Changes to a minibinder against an anti-anti-sigma regulatory factor

The starting design is an 85-residue, four-helix minibinder that sits against a largely helical surface of the anti-anti-sigma regulatory factor from Paramagnetospirillum magneticum. All structures and binding outcomes here come from computation, not experiment.

Target sequence: MDQIQFASFRPWSHKKSRSILTRWATEEFEYHMNISISHQDDTLTVRLDGTMDYTVTSQMNSLISDIGSIKAARVVVDLTKVARVDSVGLGMLHLAKDEIVSNGRHLTLRGASGNVRRLFELTDGDSSFHFE

Starting design: DEELSDEELLERYVKQSKLFLKFFDSFKENGNKEVPEEVVQEMIEELGLSPEEVEELLEFIGKLKESAFEKFKKMYKKSQEKLNQ

Backbone model:
């Protein structure tokens, strides 16, 4: 018999899921995006490099907190090196926007182009992003 | 990197968002322990995720705040309404 296995994806089990979560809790987690922050004059510049997807949730939560604690009237998020965005990454940036704007600060998206830029525009119902 | 119409971009976003929200809801409904195989299979087939990428998604989902989840739901609903106009 050449095979007796199904061709389909093997089911997730409670044991398997718990094992994965345990490994995650005890090992360093690798991220798909690099974030650099610089503060000059009254502008906070955040440079994102990589894929802005579900893997950035922890990094984005930390970023939102950092932006809130650093006093700068203008926040620039540089997306020049962001090639892909999924719905989770997009949502996290909108959360950061909500925090920035609610505190009376100005948010600029720099370098977004192509489909990434257009998706941000399409999902920005209150037109609170400024693009450059 | 193909150019997509606004409708195509929004359709892709709505489809992705629906699947991520379904995955997250399933995980929460099962006590943050597991996701039913049919939901996992749907994520693989529709989003092109590998089984390894699904495992990575589980690793990140526990860091998602309730307020973030509610924001994602609002954005999804608004986008779905826009797509249907």
């Amino acid at each position: 018999m050449d095979q007796i296995q199904f061709a389909s994806f093997r089911p997730w089990s409670h044991k398997k899921s718990r094992s994965i979560l345990t490994r995650w809790a005890t090992e360093e987690f690798e991220y798909h995006m690099n974030i650099s922050i610089s503060h000059q004059d009254d502008t906070l510049t955040v440079r994102l490099d990589g894929t802005m997807d579900y893997t950035v949730t922890s990094q984005m939560n930390s970023l939102i907190s950092d932006i809130g604690s650093i006093k700068a009237a203008r926040v620039v998020v540089d997306l020049t090196k962001v090639a892909r965005v999924d719905s989770v990454g997009l949502g996290m940036l909108h959360l950061a926007k909500d925090e920035i704007v609610s505190n009376g600060r100005h948010l600029t998206l720099r370098g977004a182009s192509g489909n990434v830029r257009r998706l941000f525009e399409l999902t920005d119902g209150d037109s609170s992003f400024h693009f450059e | 990197d193909e150019e997509l119409s606004d409708e195509e971009l929004l359709e892709r976003y709505v489809k992705q968002s629906k699947l991520f929200l379904k995955f997250f809801d399933s995980f929460k409904e099962n006590g943050n322990k597991e996701v039913p195989e049919e939901v996992v299979q749907e994520m693989i087939e529709e989003l092109g995720l590998s089984p390894e990428e699904v495992e990575e998604l589980l690793e990140f989902i526990g860091k998602l705040k309730e307020s973030a989840f509610e924001k994602f739901k609002k954005m999804y609903k608004k986008s779905q309404e826009k797509l249907n106009q």

Along binder helix 1, Asp6 forms a salt bridge with target Arg118, Leu9 and Tyr13 cover the patch around target Leu119 and Leu122, and Phe20 meets target Tyr54 and Val88. Helix 4 lays Lys71, Phe72 and Met75 along the target helix from Val88 to Asp98. Helix 3 reaches target Trp12, Lys16, Trp24 and Tyr54. Each design is built from and compared with the reference, the best so far.

1. S17A+F60M+S79T is predicted to be deleterious. Binder Met60 gains target Thr57, but the binder moves and its Leu57 leaves target Tyr54. The other changed residues remain marginal, so no single cause stands out.

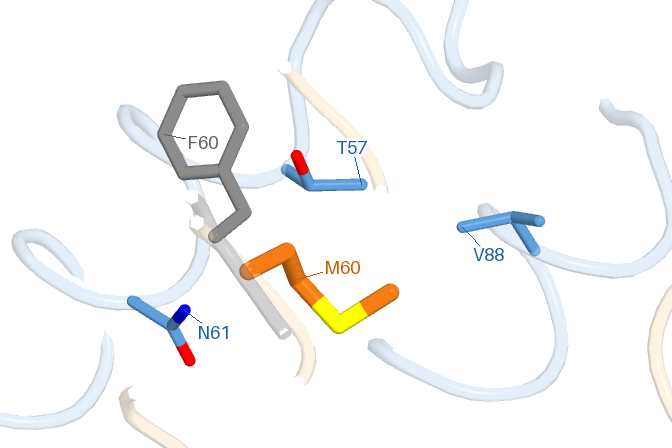
F60M near target Thr57, Asn61 and Val88, with the old side chain gray, the new one orange and target residues blue. In every panel, a dashed line is a polar contact in that particular model; the text follows the consensus of the predictions, so the two can differ.

2. L58S is predicted to be neutral and is not kept. Serine gives up helix 3's contact with target Trp12, while binder Phe60 takes over target Met92 from binder Phe72. The rearrangement may offset the loss.

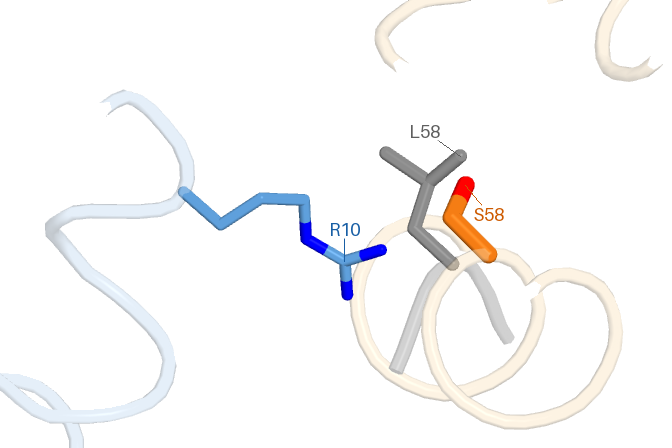
L58S near target Arg10.

3. With L9T+E37I+F72G, predicted affinity decreases sharply. No reliable placement emerges. Binder Leu9 had covered target Leu122, and binder Phe72 target Val88, Gly91 and Met92. Stripping nonpolar bulk from both patches is a likely cause, and glycine also tends to destabilize helices.

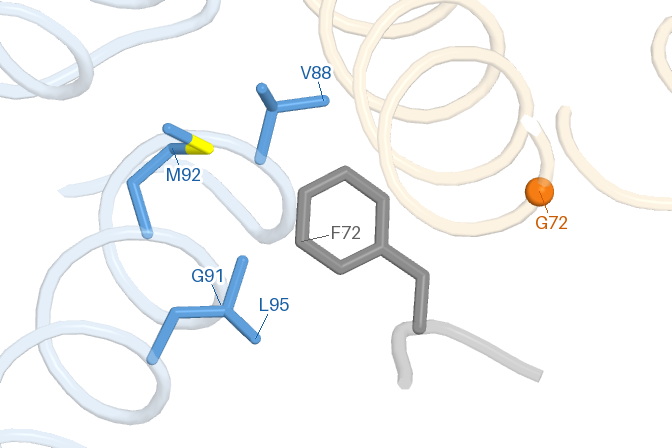
F72G with target Val88, Gly91, Met92 and Leu95.

4. E34D+L57F+E59F comes out far behind in the prediction. Binder Leu57 and Glu59 had rested against target Tyr54 and Trp24, respectively. Rigid rings may fit poorly there, but the new complex is too uncertain to tell.

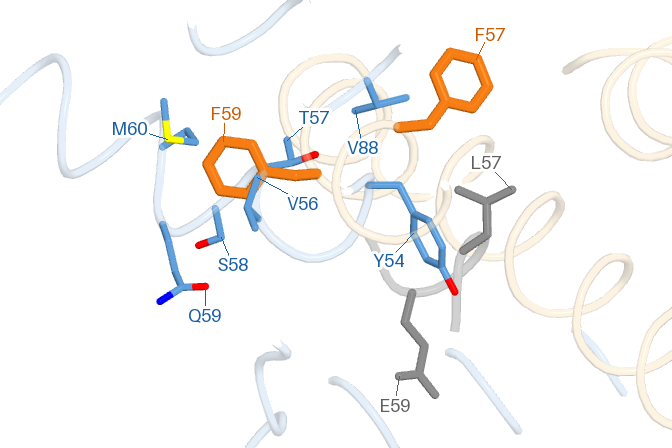
E59F and L57F near target Tyr54, Thr57 and Val88.

5. E3I+F60Y+K63F is computed to be highly unfavorable. The binder no longer docks convincingly. The original side chains only grazed the target, so their contacts do not explain the result.

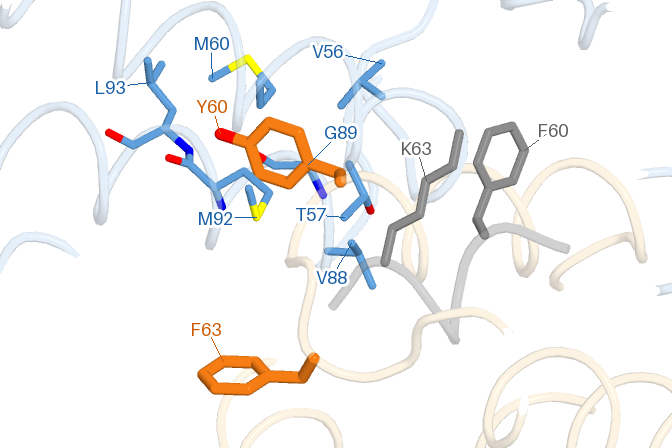
F60Y and K63F near target Thr57, Met60 and Met92.

6. The E59L+F60K+K82M design is expected to be a weaker binder. Its Lys60 gains a hydrogen bond to the backbone of target Thr55, and its Leu59 finds target Ile4. In helix 4, however, methionine cannot make Lys82's hydrogen bond to the backbone of target Leu122, which may outweigh those gains.

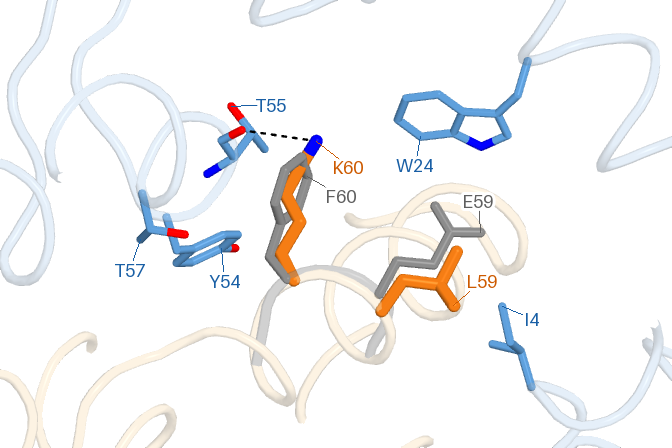
F60K and E59L with target Ile4, Trp24 and Thr55.

7. Predicted affinity decreases with P36L+V40A+K63H. Binder Leu36, in a loop, takes over target Phe9 from binder Val40, while His63 stays peripheral in helix 3. The cost may lie elsewhere, as binder Phe20 and Leu57 both come off target Tyr54.

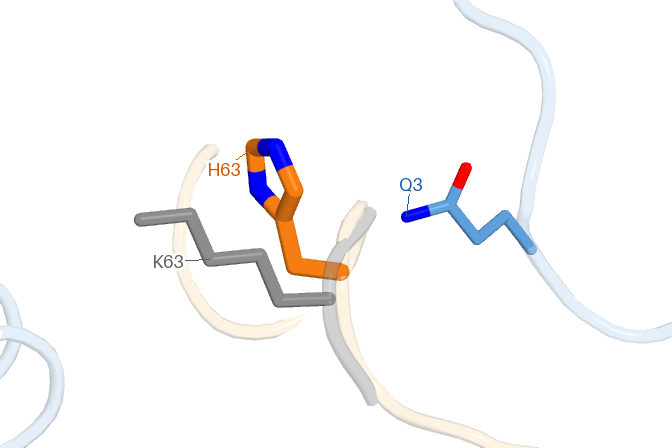
K63H near target Gln3.

8. L4F+N32L+E37Y comes out behind in the prediction. In the binder's N-terminal loop, residue 4 keeps its backbone hydrogen bond to target Arg118 but loses the one to target Asn115. Helix 4 gains salt bridges to target Asp124 while shedding contacts with target Met92 and Leu95, perhaps a poor exchange.

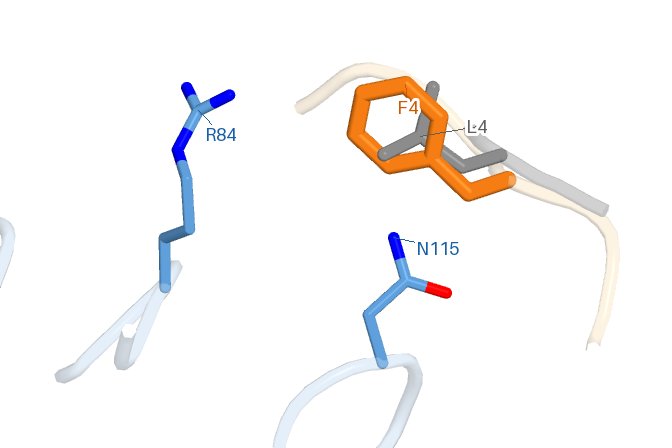
L4F near target Arg84 and Asn115.

9. M75I is predicted to be beneficial and gives the new reference. In helix 4, methionine lay against target Leu90, Gly91 and His94; isoleucine keeps the histidine and reaches target Thr123, while binder Phe72 gains target Leu95. This lone change earns the credit, perhaps because a shorter, branched side chain seats the helix better.

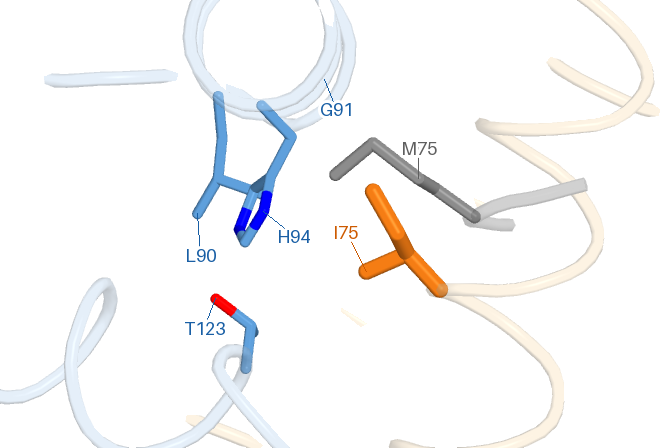
M75I with target Leu90, Gly91, His94 and Thr123.

10. E55K+F72Q+I75R is predicted to be strongly deleterious. No dependable binding arrangement remains. Binder Glu55 no longer had a lasting contact, so the likelier cause is placing polar glutamine and charged arginine against the largely nonpolar surface around target Gly91, Met92 and Leu95.

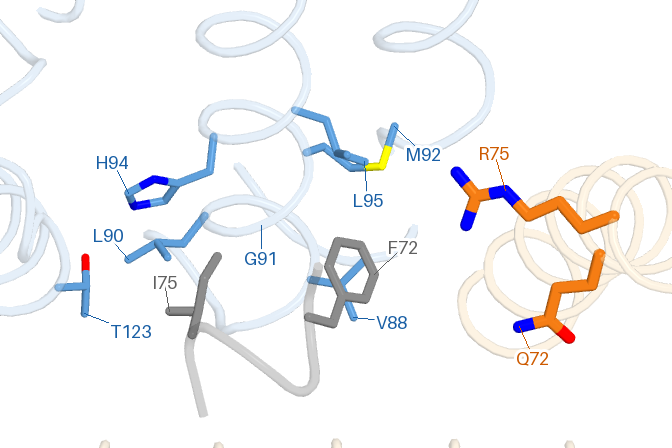
I75R and F72Q with target Gly91, Met92, His94, Leu95 and Thr123.

11. For L4A+L9M+S17N, predicted affinity decreases steeply. The binder's position becomes uncertain. Its Leu4 bonded through the backbone, which alanine retains, whereas its Leu9 fitted against target Asn115, Arg118 and Leu122. That fit may need leucine's shape, though the other changes cannot be excluded.

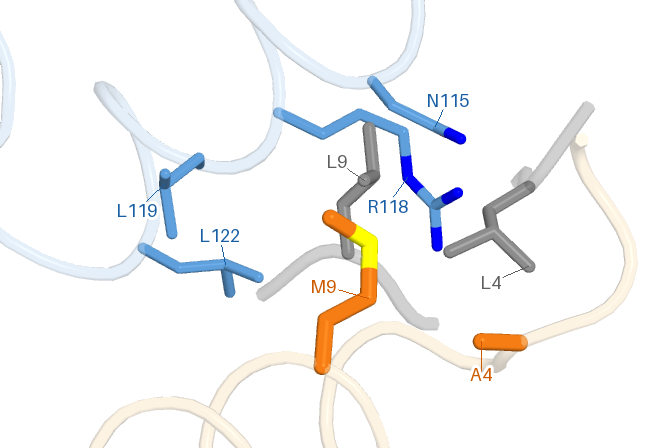
L9M and L4A with target Asn115, Arg118, Leu119 and Leu122.

12. L58S, now made alongside binder Ile75, is computed to be very unfavorable. Neither leucine nor serine holds the target here, but the binder moves and its Phe72 leaves target Leu95. The same change was neutral in design 2, suggesting an indirect effect: leucine may support helix 3 in a way this arrangement needs more.

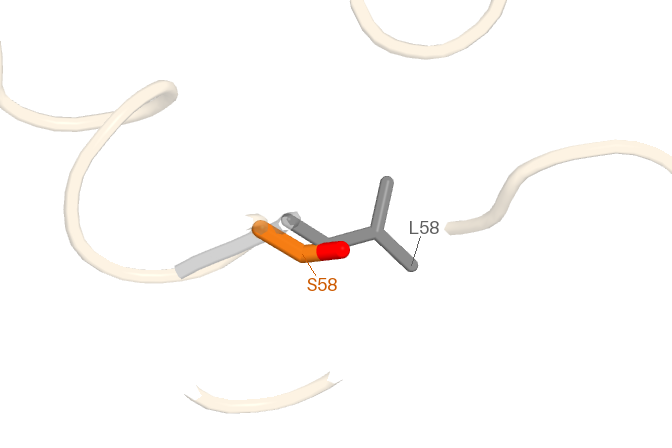
L58S, with no target residue near enough to show.

13. The Q16S+L49N+E56R design is expected to be a weaker binder. Its Ser16 and Asn49 hydrogen-bond to target Ser87 and Tyr54, respectively, while its Arg56 only skims the surface. These bonds may not repay the lost contacts of binder Gln16 with target Asp86 and binder Phe72 with target Leu95.

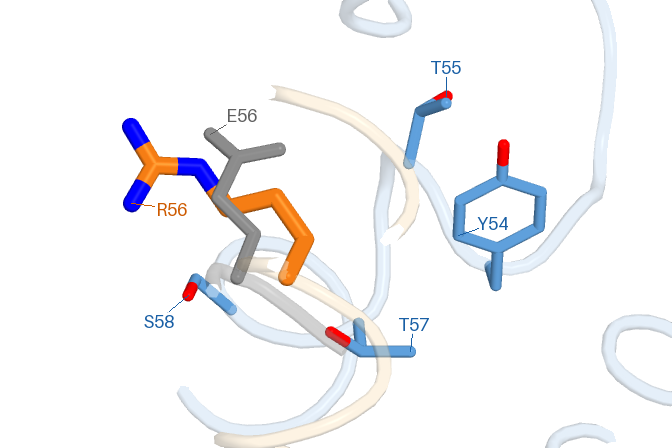
E56R near target Tyr54, Thr55, Thr57 and Ser58.

14. E3Q+E56V+F72M comes out ahead in the prediction and becomes the reference. In helix 3, Val56 sets a nonpolar surface against target Phe29 and Tyr31, whereas glutamate merely brushed target Tyr54. Binder Met72 stays hydrophobic but moves to target Val88, and binder Lys63 and Lys65 engage target Asn61. Binder Gln3 makes no lasting contact, so the other changes seem likelier contributors.

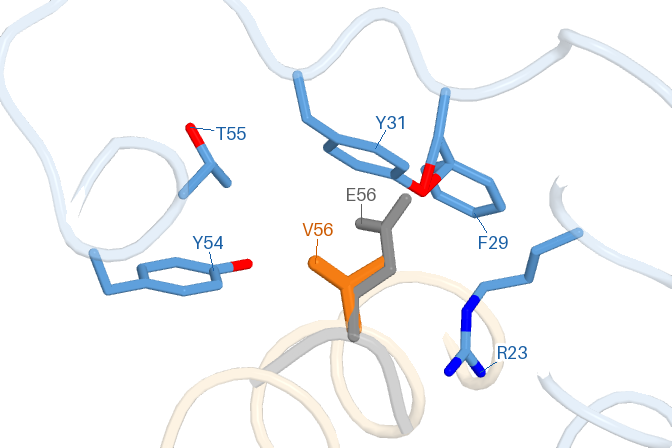
E56V near target Phe29, Tyr31 and Tyr54.

15. With Q16E+S17A+V56K, predicted affinity increases, and all three changes pass into the reference. Binder Glu16 keeps glutamine's hydrogen bond to the backbone of target Ser87 and adds one to its side chain, which may outweigh the like charge of nearby target Asp86. Binder Lys56 still leans on target Tyr31, so valine is not essential there. Binder Ala17 remains marginal.

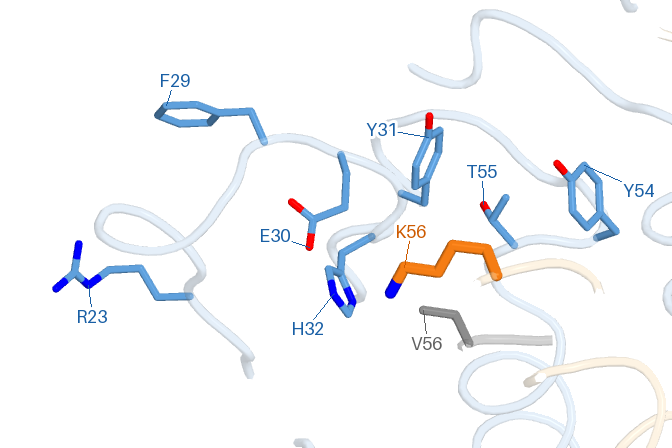
V56K near target Phe29, Glu30 and Tyr31.

16. E16A+E55G+S79T is computed to be strongly unfavorable. Binder Ala16 cannot keep the hydrogen bonds to target Ser87. Glycine may also loosen helix 3, whose Lys56 loses target Tyr31 and whose Lys63 loses its bond to target Asn61.

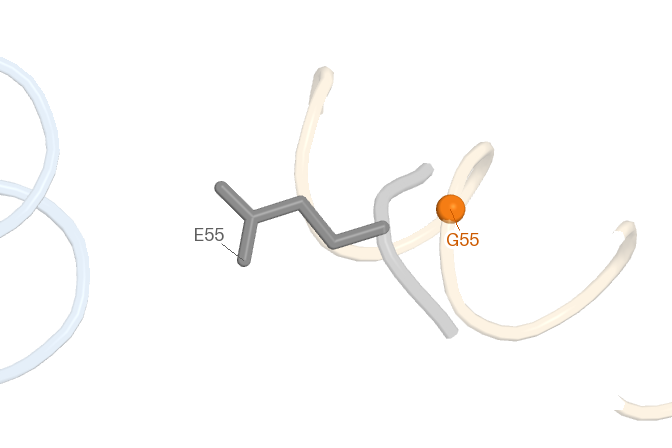
E55G, with no target residue close enough to appear.

17. The D6K+F20L+K63Y design is expected to be a much weaker binder. Reversing binder Asp6's charge removes the salt bridge to target Arg118, and the smaller Leu20 in helix 1 no longer covers target Tyr54 and Val88. Binder Tyr63 gains target Thr57 and Ser58, apparently too little compensation.

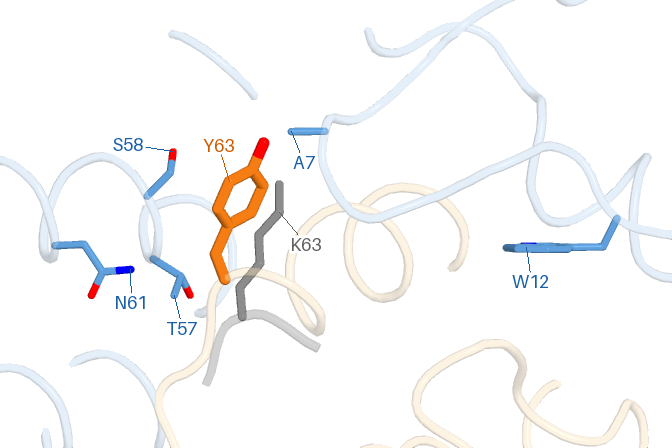
K63Y with target Thr57, Ser58 and Asn61.

18. E16D+K33R+K82R comes out far behind in the prediction. Binder Asp16 still bonds to target Ser87, but loses its snug contact with target Asp86 while staying near that charge. Binder Arg82 lacks lysine's salt bridge to target Asp124, and contacts with target Tyr31, Asn61 and Leu95 also go. Every charge is conserved, so side-chain length and shape probably matter.

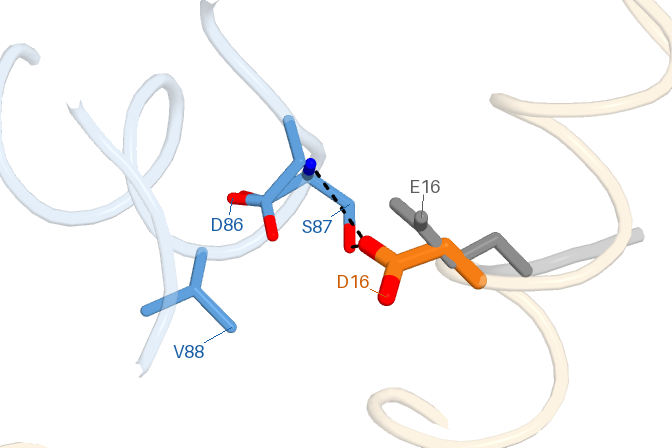
E16D with target Asp86, Ser87 and Val88.

The best overall is design 15, which carries E3Q+Q16E+S17A+E56K+F72M+M75I. It is expected to be a much stronger binder than the start, and its interface is modelled with confidence.

Final design: DEQLSDEELLERYVKEAKLFLKFFDSFKENGNKEVPEEVVQEMIEELGLSPEEVEKLLEFIGKLKESAFEKMKKIYKKSQEKLNQ

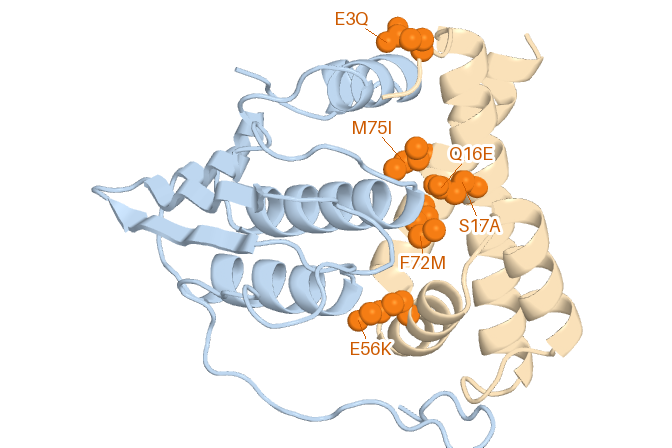
The whole final complex, with the target pale blue, the binder pale orange and side chains that differ from the start as orange spheres.

Against this target, the predictions favor hydrophobic side chains on binder helix 4: Met72 at target Val88, and Ile75 at target Leu90, His94 and Thr123. Only Ile75's benefit was isolated; the other side-chain preferences at the interface are inferred from contacts and combined changes. On either side, binder Lys71 and Lys82 supply positive partners for target Asp98 and Asp124.

On helix 1, they favor an acid at position 6 for target Arg118, leucine at 9 for target Leu122, aromatic rings at 13 and 20 for the surfaces around target Leu119 and Tyr54, and glutamate at 16 to hydrogen-bond with target Ser87. Helix 3 fares best when it reaches target Tyr31, Tyr54 and Asn61, with valine or lysine at binder position 56.

The predictions disfavor designs that put glycine or polar residues at helix 4's hydrophobic positions, shorten binder residue 16, reverse binder Asp6's charge or add aromatic bulk to helix 3. They also favor keeping binder Leu58, which can matter even when it makes no lasting contact with the target.